**Sequential variants of an antibody Fv against a CULT domain-containing protein**

A tryptophan, one of three clustered at the site, gives this surface its character. It belongs to the CULT domain-containing protein from Maridesulfovibrio, the target here. Such tryptophan pockets are a known feature of CULT domains, cereblon's included. All structures and all changes in binding described below, whether gains, losses or ties, were computed, not measured.

Target: MNNLSHPTAMSLLKTARDTNSSVRNGLQDDSELNTSKYEQFIICKECEHKLTKPTFAIQVNDSHEHSFFNPHGYVFQLRCFSNASGCLTEGPPSSEFTWFSGYSWQITFCGKCFSHLGWKFTSDSNSFFGLIKDKIKNSAK

Starting Fv, heavy chain (HC) and light chain (LC): VH: EVKLLESGGGLVKPGGSLKLSCTASGINLEKNLMSWVRQIPEKRLEWVASIKGEDNRNYPDSVAGRFTISRDNVRNILYLQMSSLRSEDTALYYCARLGSTDYWGQGTLVTVSS VL: DIVMTQAAFSNPVTLGTSASISCRSTKSHPIHLGVALLYWYLQKPGQSPQLLIYQLKYRASGVPNRFSSSGSGTDFTLRISRVEAEDVGVYYCAQQDGVRRTFGGGTKLEIK

Folding the sequences together gives this model.
């Protein structure tokens, strides 16, 4: 399916089934935690650990940003990234109460300070990271 | 199979120093958040140090400035250098990897007594 | 700073019946989707602590399904159905705060 139907559709991912689609931006250098002092990073707000880069930002269901409620009334604002090599993911995949149909989720932490930063979402064909907006920031310069 | 084995505990006078070792097999200490956790016998557990990577070392206020965690990546050994020891540092010291899968050593006893 | 509070002893239970162990935290760490940064440990006599429950919800490898955990906000409960003699020991809750793990004082499970 992904080889013949929509090989390069970066803003839309649709399968032939009733699953949701996602957007993939597949470009990065080999060193995702690039040490170049001129590149911007998305960093952990708590400890400034490099988590991902703006070039890994994607749209899922036609949006980069999402707001979700949990059953207890807490609001999470997420930004979506195709890759987040500065993060650590733990626990088994779960589809319970998933915010992205067709995806299971795993809790995701900062790889340095272990602050809870969001979730990794995984489907049969791809994965992405939903990072909590107010726990991340752009690096200076 | 992961194994953690602590050593280096013993009797030391207040103000003294002691260096604990944790020999690890089946786990790469450099790639994991490794911790020292102490337990006063029959009492609570207290986290006292963690290390991950090169520069990520963390301590609670109760031991900050007196304890130093470090790691030998070639030998895969975790260390805890303790200085300015006090009687309240008397405890069983565990080497541990804490997470969704945890590993604990058997502990090494440190007794601080005059 | 986080303080985790547990009673030092459980209500005594008869073998084969249920036990509950309570834990209270001074700080709430709400994580959506049924998970929290709460952990349960058992320390059997003469042994190192062993992980029972991680992230509030999940049993560690090899832990029987008669162990379960629930709670929200600042109040958490470990439930042991069909208590067995091998369950004797001290139960600790702990909360993750970054790299730190803050442990409760432990609750000794008592058998009638």
């Amino acid at each position: 399916m992904n080889n013949l139907s929509h090989p390069t559709a970066m803003s839309l991912l649709k399968t032939a089934r009733d699953t949701n689609s996602s957007v993939r931006n597949g470009l990065q250098d080999d060193s995702e935690l690039n040490t170049s002092k001129y590149e911007q990073f998305i960093i952990c707000k708590e400890c400034e650990h490099k988590l991902t880069k703006p070039t890994f930002a994607i749209q899922v269901n036609d949006s980069h940003e999402h707001s979700f409620f949990n059953p207890h009334g807490y609001v999470f604002q997420l930004r979506c990234f195709s890759n987040a090599s500065g993060c650590l993911t733990e626990g088994p995949p779960s589809s319970e109460f998933t915010w992205f149909s067709g995806y299971s989720w795993q809790i995701t932490f900062c790889g340095k300070c272990f602050s809870h930063l969001g979730w990794k979402f995984t489907s049969d064909s791809n994965s992405f990271f939903g990072l909590i907006k107010d726990k991340i920031k752009n690096s200076a310069k | 199979e992961v194994k953690l084995l602590e050593s280096g505990g013993g009797l030391v006078k207040p103000g003294g120093s002691l260096k604990l070792s944790c020999t690890a097999s089946g786990i790469n200490l450099e790639k994991n958040l490794m911790s020292w956790v102490r337990q006063i016998p029959e009492k609570r557990l207290e986290w006292v140090a963690s290390i991950k990577g090169e520069d990520n070392r963390n301590y609670p206020d109760s031991v900050a400035g007196r304890f130093t965690i470090s790691r030998d990546n070639v030998r895969n050994i975790l260390y805890l250098q303790m200085s300015s020891l006090r009687s309240e540092d008397t405890a069983l010291y565990y080497c541990a990897r804490l997470g969704s899968t945890d590993y604990w050593g058997q502990g090494t006893l440190v007794t601080v007594s005059s | 700073d986080i303080v985790m509070t547990q009673a030092a002893f459980s209500n005594p239970v008869t073998l084969g019946t249920s036990a509950s162990i309570s834990c209270r935290s001074t700080k709430s760490h709400p994580i959506h989707l049924g998970v929290a940064l709460l952990y349960w440990y058992l320390q059997k006599p003469g042994q190192s602590p062993q992980l029972l429950i991680y992230q509030l919800k999940y049993r560690a490898s090899g832990v029987p399904n008669r162990f379960s955990s629930s709670g929200s906000g600042t109040d958490f409960t470990l439930r042991i159905s069909r208590v067995e003699a091998e369950d004797v020991g001290v139960y600790y809750c702990a909360q993750q705060d970054g790299v730190r793990r803050t442990f409760g004082g432990g609750t000794k499970l008592e058998i009638k």

Residues are numbered sequentially along each chain shown. The target's tryptophans are W99, W105 and W119, with F97, I107 and F109 nearby. E90 and E96 add negative charge, and K112, C113 and F114 form a separate loop. In the starting pose, HC lay over that loop and LC covered most of the rest. Each variant was compared with the running best at that point.

1. HC N56D + LC K57Y. In CDR-H2, N56 packed on target K112 and its side chain hydrogen-bonded to the K112 backbone. In CDR-L2, K57 formed a salt bridge with target E96. The variant probably bound the target far worse, by prediction, and the running best stood. No reliable pose was obtained. Losing the positive charge opposite E96 may have contributed, though the two mutations were not separated.

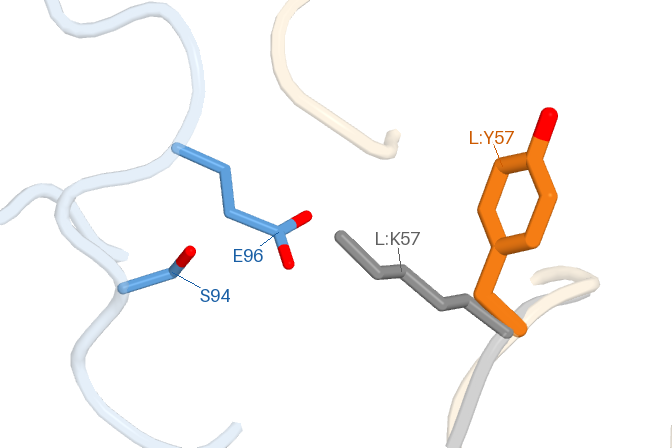
Close-up of LC K57Y laid onto the earlier design's pose, near target S94 and E96, with the old side chain gray, the new one orange and target residues blue. Throughout, dashed lines are the polar contacts of just the one model drawn; the discussion ignores those that don't recur across predictions.

2. HC K52L + LC G98V + LC V99E. K52 (CDR-H2) packed on target F114. In CDR-L3, G98 only skimmed C113, F114 and S115, while V99 packed on C113 and F114 and paired with C113 backbone to backbone. For binding to the target, the combination was predicted to be severely harmful, so the running best was kept. The model gave no dependable contacts. V99E may have set a charge against the nonpolar face of F114.

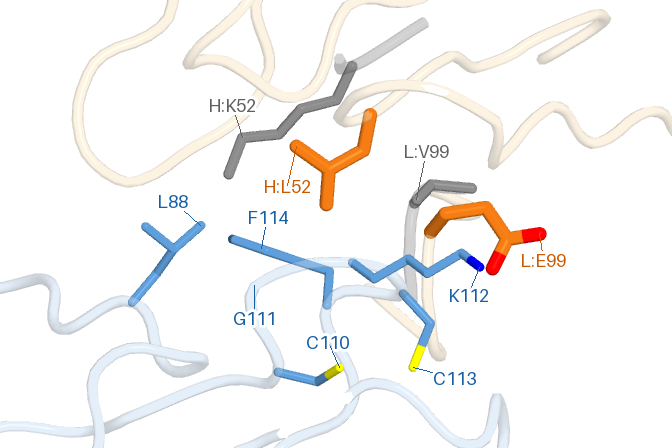
Close-up of HC K52L and LC V99E, with target L88, C110, G111, K112, C113 and F114.

3. LC L33K + LC Y58F + LC G98D. L33 (CDR-L1) packed on target F97 and W105, Y58 (CDR-L2) packed on P92, and G98 (CDR-L3) lay loosely by C113, F114 and S115. Consider this trio, which was expected to worsen binding greatly; the running best did not change. Again the pose was too uncertain to interpret. A lysine replacing leucine among aromatic rings is one plausible cause.

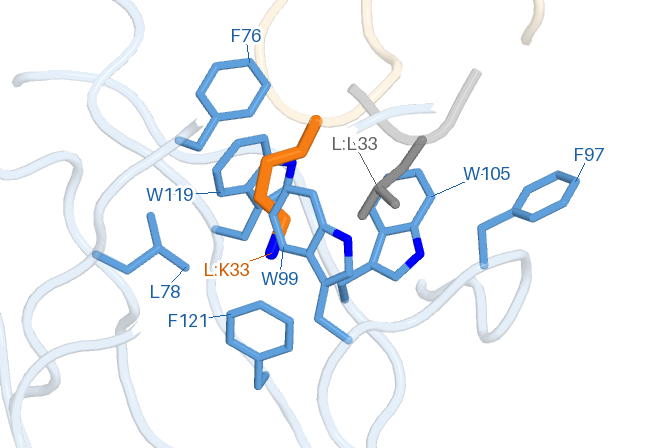
Close-up of LC L33K laid onto the earlier design's pose, near target F76, L78, F97, W99, W105, W119 and F121.

4. HC N56D + LC I31M. N56 had the K112 contacts described above, and I31 (CDR-L1) packed on target I107 and H116. The variant probably bound the target worse, by prediction, and was not carried forward. D56 still packed on K112 but no longer hydrogen-bonded to its backbone. M31 gained a backbone hydrogen bond to N70 in place of its former packing, and LC V99 lost its backbone pairing with C113. An acid beside K112 suits the charge, so the contacts did not clearly explain the result.

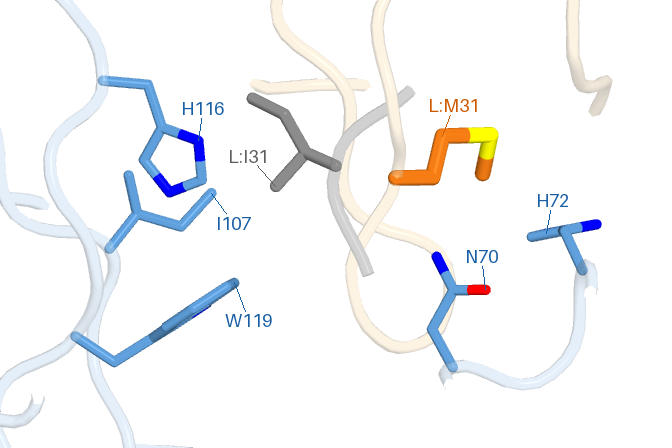
Close-up of LC I31M, with target N70, H72, I107, H116 and W119.

5. HC N56Y + LC Y58F. N56 again started from its packing and hydrogen bond at K112, and Y58 from its packing on target P92. For binding to the target, the pair was predicted to be strongly beneficial, and it became the running best. Y56 packed on K112 and C113, F58 stayed on P92, and HC D55 gained a salt bridge with K112. The V99 backbone pairing was absent here too. The broad tyrosine ring probably covered more of the K112 loop, though neither mutation was tested alone.

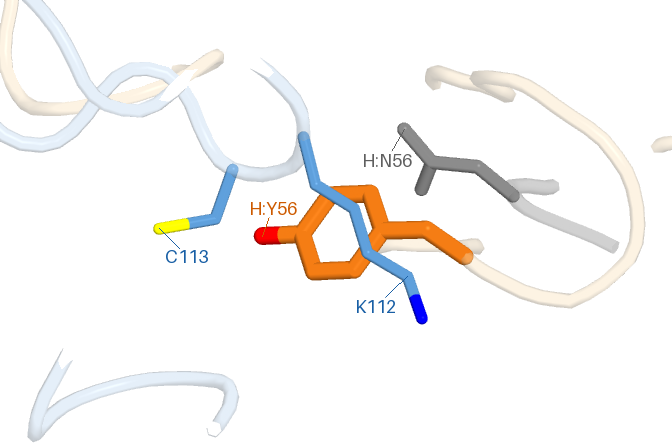
Close-up of HC N56Y, with target K112 and C113.

6. HC S100P + LC I31L. S100 (CDR-H3) sat only lightly against target E90, and I31 lightly against N70, H72 and F76. Consider this pair, which was predicted to leave binding about the same; the running best was retained. P100 packed on E90, and L31 made a backbone hydrogen bond to N70. These additions were perhaps too peripheral to matter.

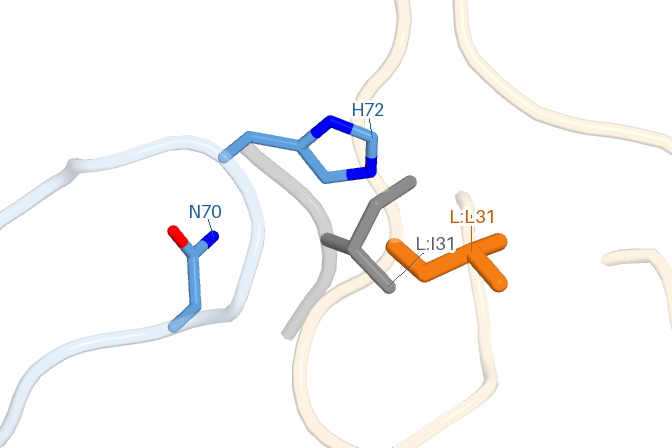
Close-up of LC I31L, with target N70 and H72.

7. HC Y56S + HC S100R + LC S28K. Y56 packed on target K112 and C113, S100 lay lightly by E90, and the S28 side chain (CDR-L1) hydrogen-bonded to Y74. The variant probably bound the target far worse, by prediction, and the running best stayed in place. S56 merely grazed K112, R100 made only slight contact with E90 and G91, and K28 lost its hydrogen bond. The shrunken surface at position 56 is a likely contributor, but three mutations came together.

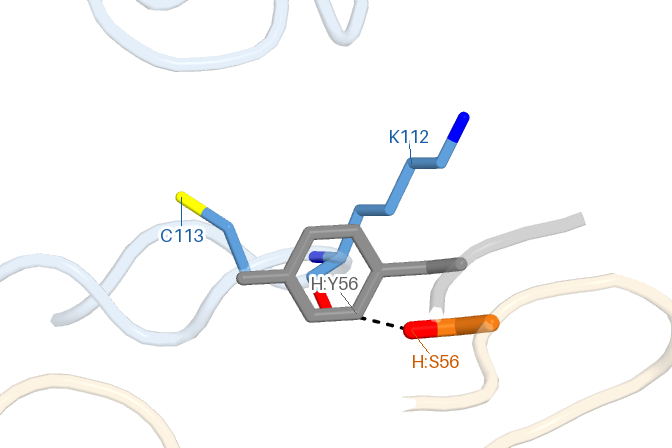
Close-up of HC Y56S, with target K112 and C113.

8. HC L33V + LC V99I. L33 (CDR-H1) and V99 both packed on target F114. For binding to the target, this pair was predicted to be very harmful, and the running best remained. V33 kept its packing, whereas I99 was left with marginal contact to C113 and F114. Small changes of shape may be poorly tolerated around F114, though the contacts only partly account for so large a loss.

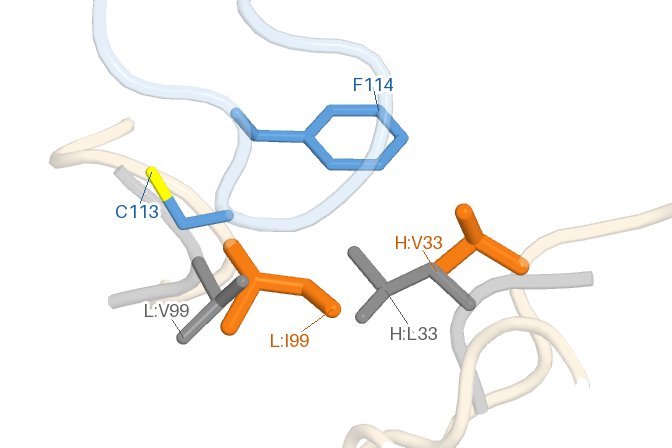
Close-up of LC V99I and HC L33V, with target C113 and F114.

9. HC K52T. K52 packed on target F114, and its side chain hydrogen-bonded to the G111 backbone. Consider this single mutation, which was predicted to improve binding; it became the running best. The T52 side chain hydrogen-bonded to the K112 backbone and packed on K112 and F114. HC E54 now packed on H49 and K112, and S100 gained a backbone hydrogen bond to E90. The D55 salt bridge with K112 was lost, as were LC P30 packing on Y74 and V35 packing on I107. Removing a positive charge close to K112 probably helped.

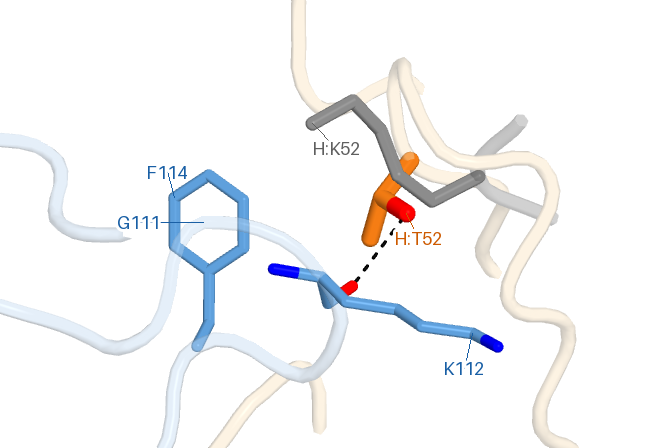
Close-up of HC K52T, with target G111, K112 and F114.

10. HC T52V + LC G34A. T52 had the contacts just described, and G34 (CDR-L1) lay lightly by target F97. The variant probably bound the target far worse, by prediction, and the running best was unchanged. V52 still packed on K112 and F114 but lost the hydrogen bond, and E54 lost its contacts with H49 and K112. A34 packed on F97. Valine is close to threonine in size but cannot replace its hydroxyl, a plausible reason, although G34A was not isolated.

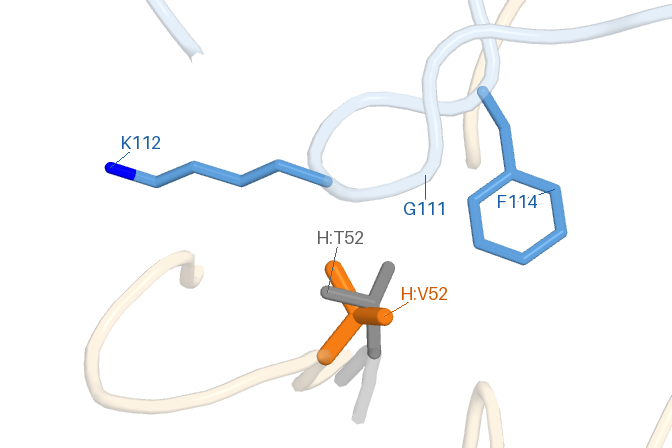
Close-up of HC T52V, with target G111, K112 and F114.

11. LC I31V. I31 had only slight contact with target P71. For binding to the target, this mutation was predicted to be inconsequential, and the running best was kept. V31 had no lasting contact; LC H32 gained packing on Y74 while L37 lost packing on I107. A side chain so little engaged probably had little to lose.

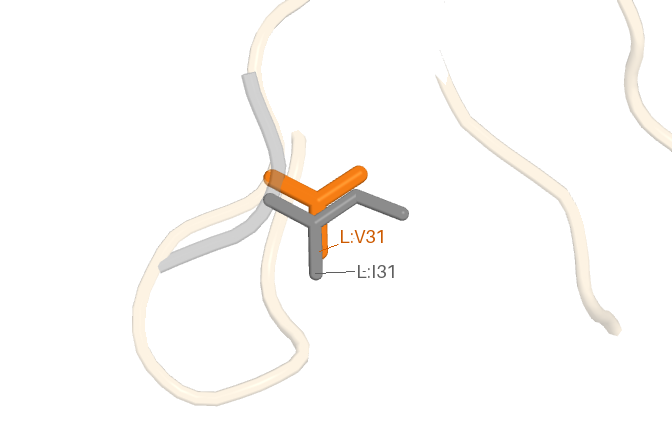
Close-up of LC I31V, with no target residue close enough to be drawn.

12. HC S100A. S100 hydrogen-bonded to target E90 through its own backbone. Consider this mutation, which was predicted to leave binding about unchanged; the running best stood. A100 kept that bond and packed on E90. Because the bond did not involve the side chain, the serine hydroxyl was probably dispensable.

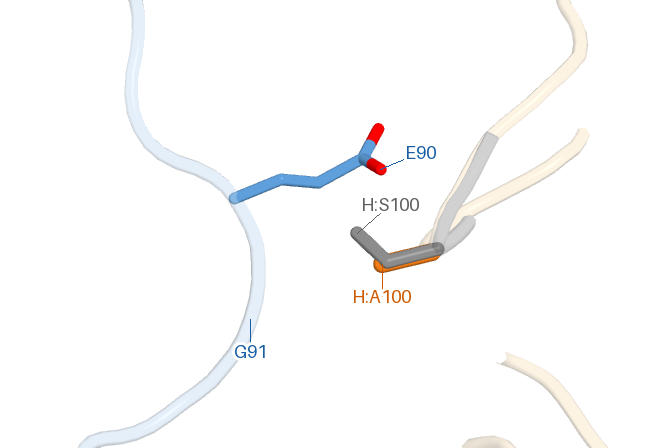
Close-up of HC S100A, with target E90 and G91.

13. LC G34L + LC Q55P + LC F58L. G34 lay lightly by target F97, Q55 (CDR-L2) packed on I107, and F58 packed on S94 and W105. The variant probably bound the target worse, by prediction, and was set aside. The whole pose shifted. L34 packed on E96 and F97, P55 had no stable contact, and L58 packed on P92 instead. The S100 backbone bond to E90 also disappeared. Losing the aromatic ring against W105 may have contributed, but the mutations cannot be separated.

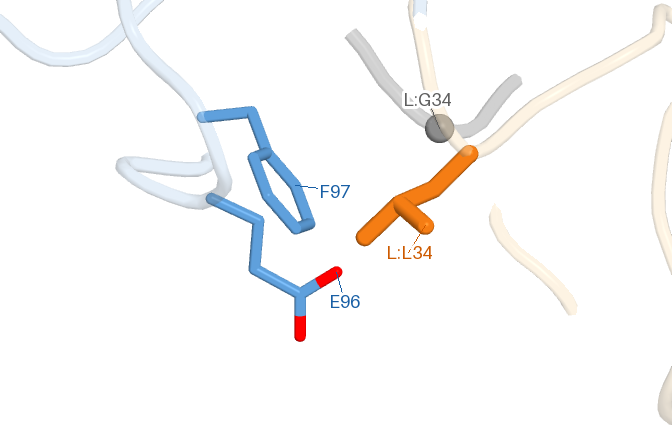
Close-up of LC G34L, with target E96 and F97.

14. HC S100D + LC I31V + LC V35A. S100 made its backbone hydrogen bond to target E90, I31 barely met P71, and V35 (CDR-L1) packed on W105. For binding to the target, the combination was predicted to be beneficial, and it became the running best. D100 packed on E90 and G91, and its side chain hydrogen-bonded to the G91 backbone, despite the like charge of E90. V31 stayed marginal, near N70, and A35 still packed on W105. The new bond to G91 probably outweighed the repulsion. I31V alone had been neutral, but S100D and V35A were not separated.

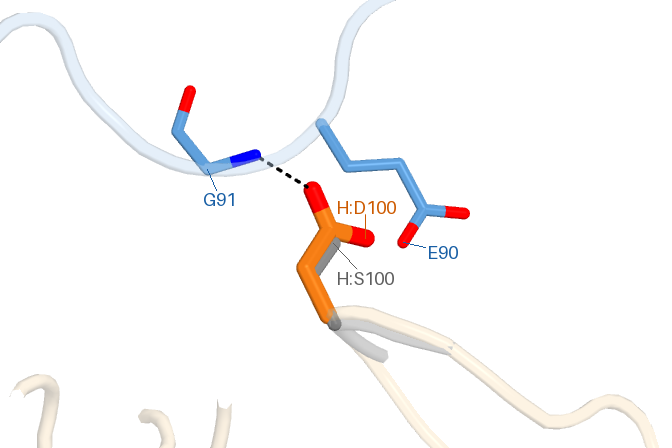
Close-up of HC S100D, with target E90 and G91.

15. LC L33F + LC F58L + LC G98K. L33 packed on target F97, T98, W99, W105 and W119, F58 on P92, S94 and W105, and G98 lay loosely by C113, F114 and S115. Consider this trio, which was predicted to worsen binding; the running best stayed. F33 packed on P71, H72 and F97, away from the tryptophans, and L58 kept only P92. K98 packed on F114 and formed a salt bridge with E46, which did not compensate. Phenylalanine was probably too bulky for the space leucine had filled.

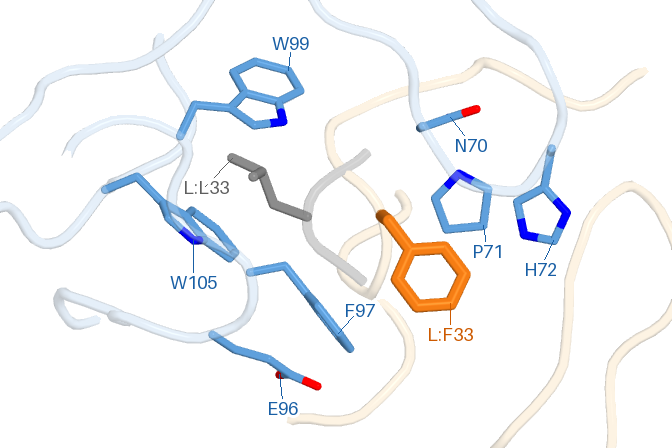
Close-up of LC L33F, with target N70, P71, H72, E96, F97, W99 and W105.

16. LC L33I. L33 had the same broad packing on target F97, T98 and the three tryptophans. The variant probably bound the target about equally, by prediction, and did not replace the running best. I33 packed on P71 and F97. V31 gained packing on H116 and a backbone hydrogen bond to W119, while H32 lost packing on F76. An equally nonpolar side chain of similar size, with gains offsetting losses, fits this result.

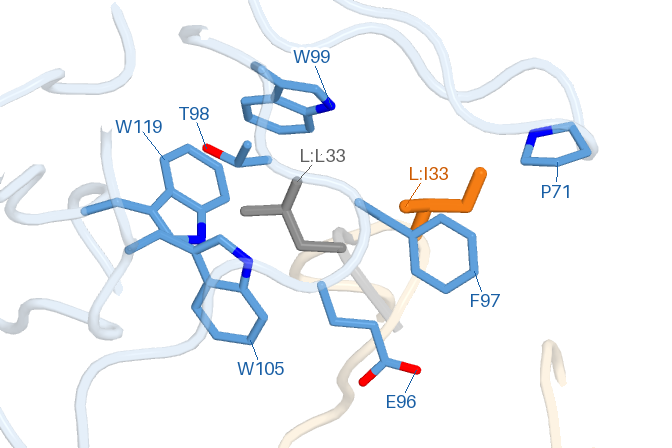
Close-up of LC L33I, with target P71, E96, F97, T98, W99, W105 and W119.

The overall best was therefore the variant of paragraph 14, predicted to bind far better than the starting Fv. It carried HC K52T, N56Y and S100D with LC I31V, V35A and Y58F.

Final Fv: VH: EVKLLESGGGLVKPGGSLKLSCTASGINLEKNLMSWVRQIPEKRLEWVASITGEDYRNYPDSVAGRFTISRDNVRNILYLQMSSLRSEDTALYYCARLGDTDYWGQGTLVTVSS VL: DIVMTQAAFSNPVTLGTSASISCRSTKSHPVHLGAALLYWYLQKPGQSPQLLIYQLKFRASGVPNRFSSSGSGTDFTLRISRVEAEDVGVYYCAQQDGVRRTFGGGTKLEIK

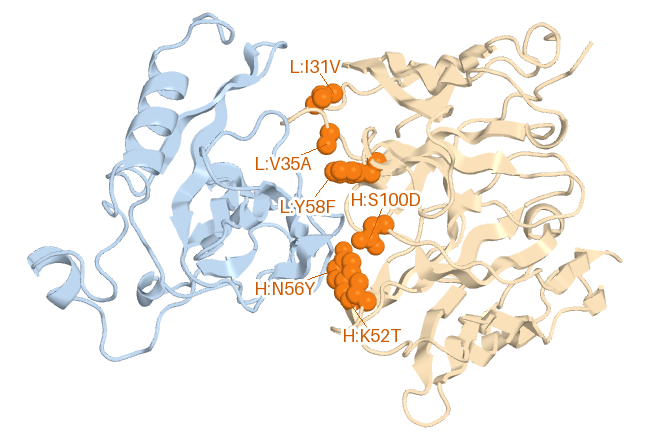
The whole final complex, with the target pale blue, the binder pale orange and the side chains that differ from the start shown as orange spheres.

What this target wants from a binder, as far as the predictions go, differs by region. Over the K112 loop, they favored a small side chain able to hydrogen-bond at HC 52: threonine beat lysine on its own, while leucine and valine appeared only in losing combinations. At HC 56 they favored a broad aromatic, with serine and aspartate faring poorly in company. Around F114, HC L33 and LC V99 were best left alone, since every combination that altered them lost.

At the tryptophans, LC 33 called for a medium-sized nonpolar side chain. Leucine and isoleucine were equivalent, whereas lysine and phenylalanine both came in losing combinations. LC 58 seemed to prefer an aromatic that reaches P92 and W105, as leucine lost in both combinations that included it. LC K57 is worth keeping for its charge opposite E96, with the caution that its replacement was never tested alone.

At HC 100, aspartate bonding to G91 was part of a gain, while alanine was neutral. LC 31 tolerated leucine and valine, so it offered little leverage. The main things to avoid were positive charge at HC 52, charge or excess bulk at LC 33, and substitution of LC G98, which never appeared in a successful combination.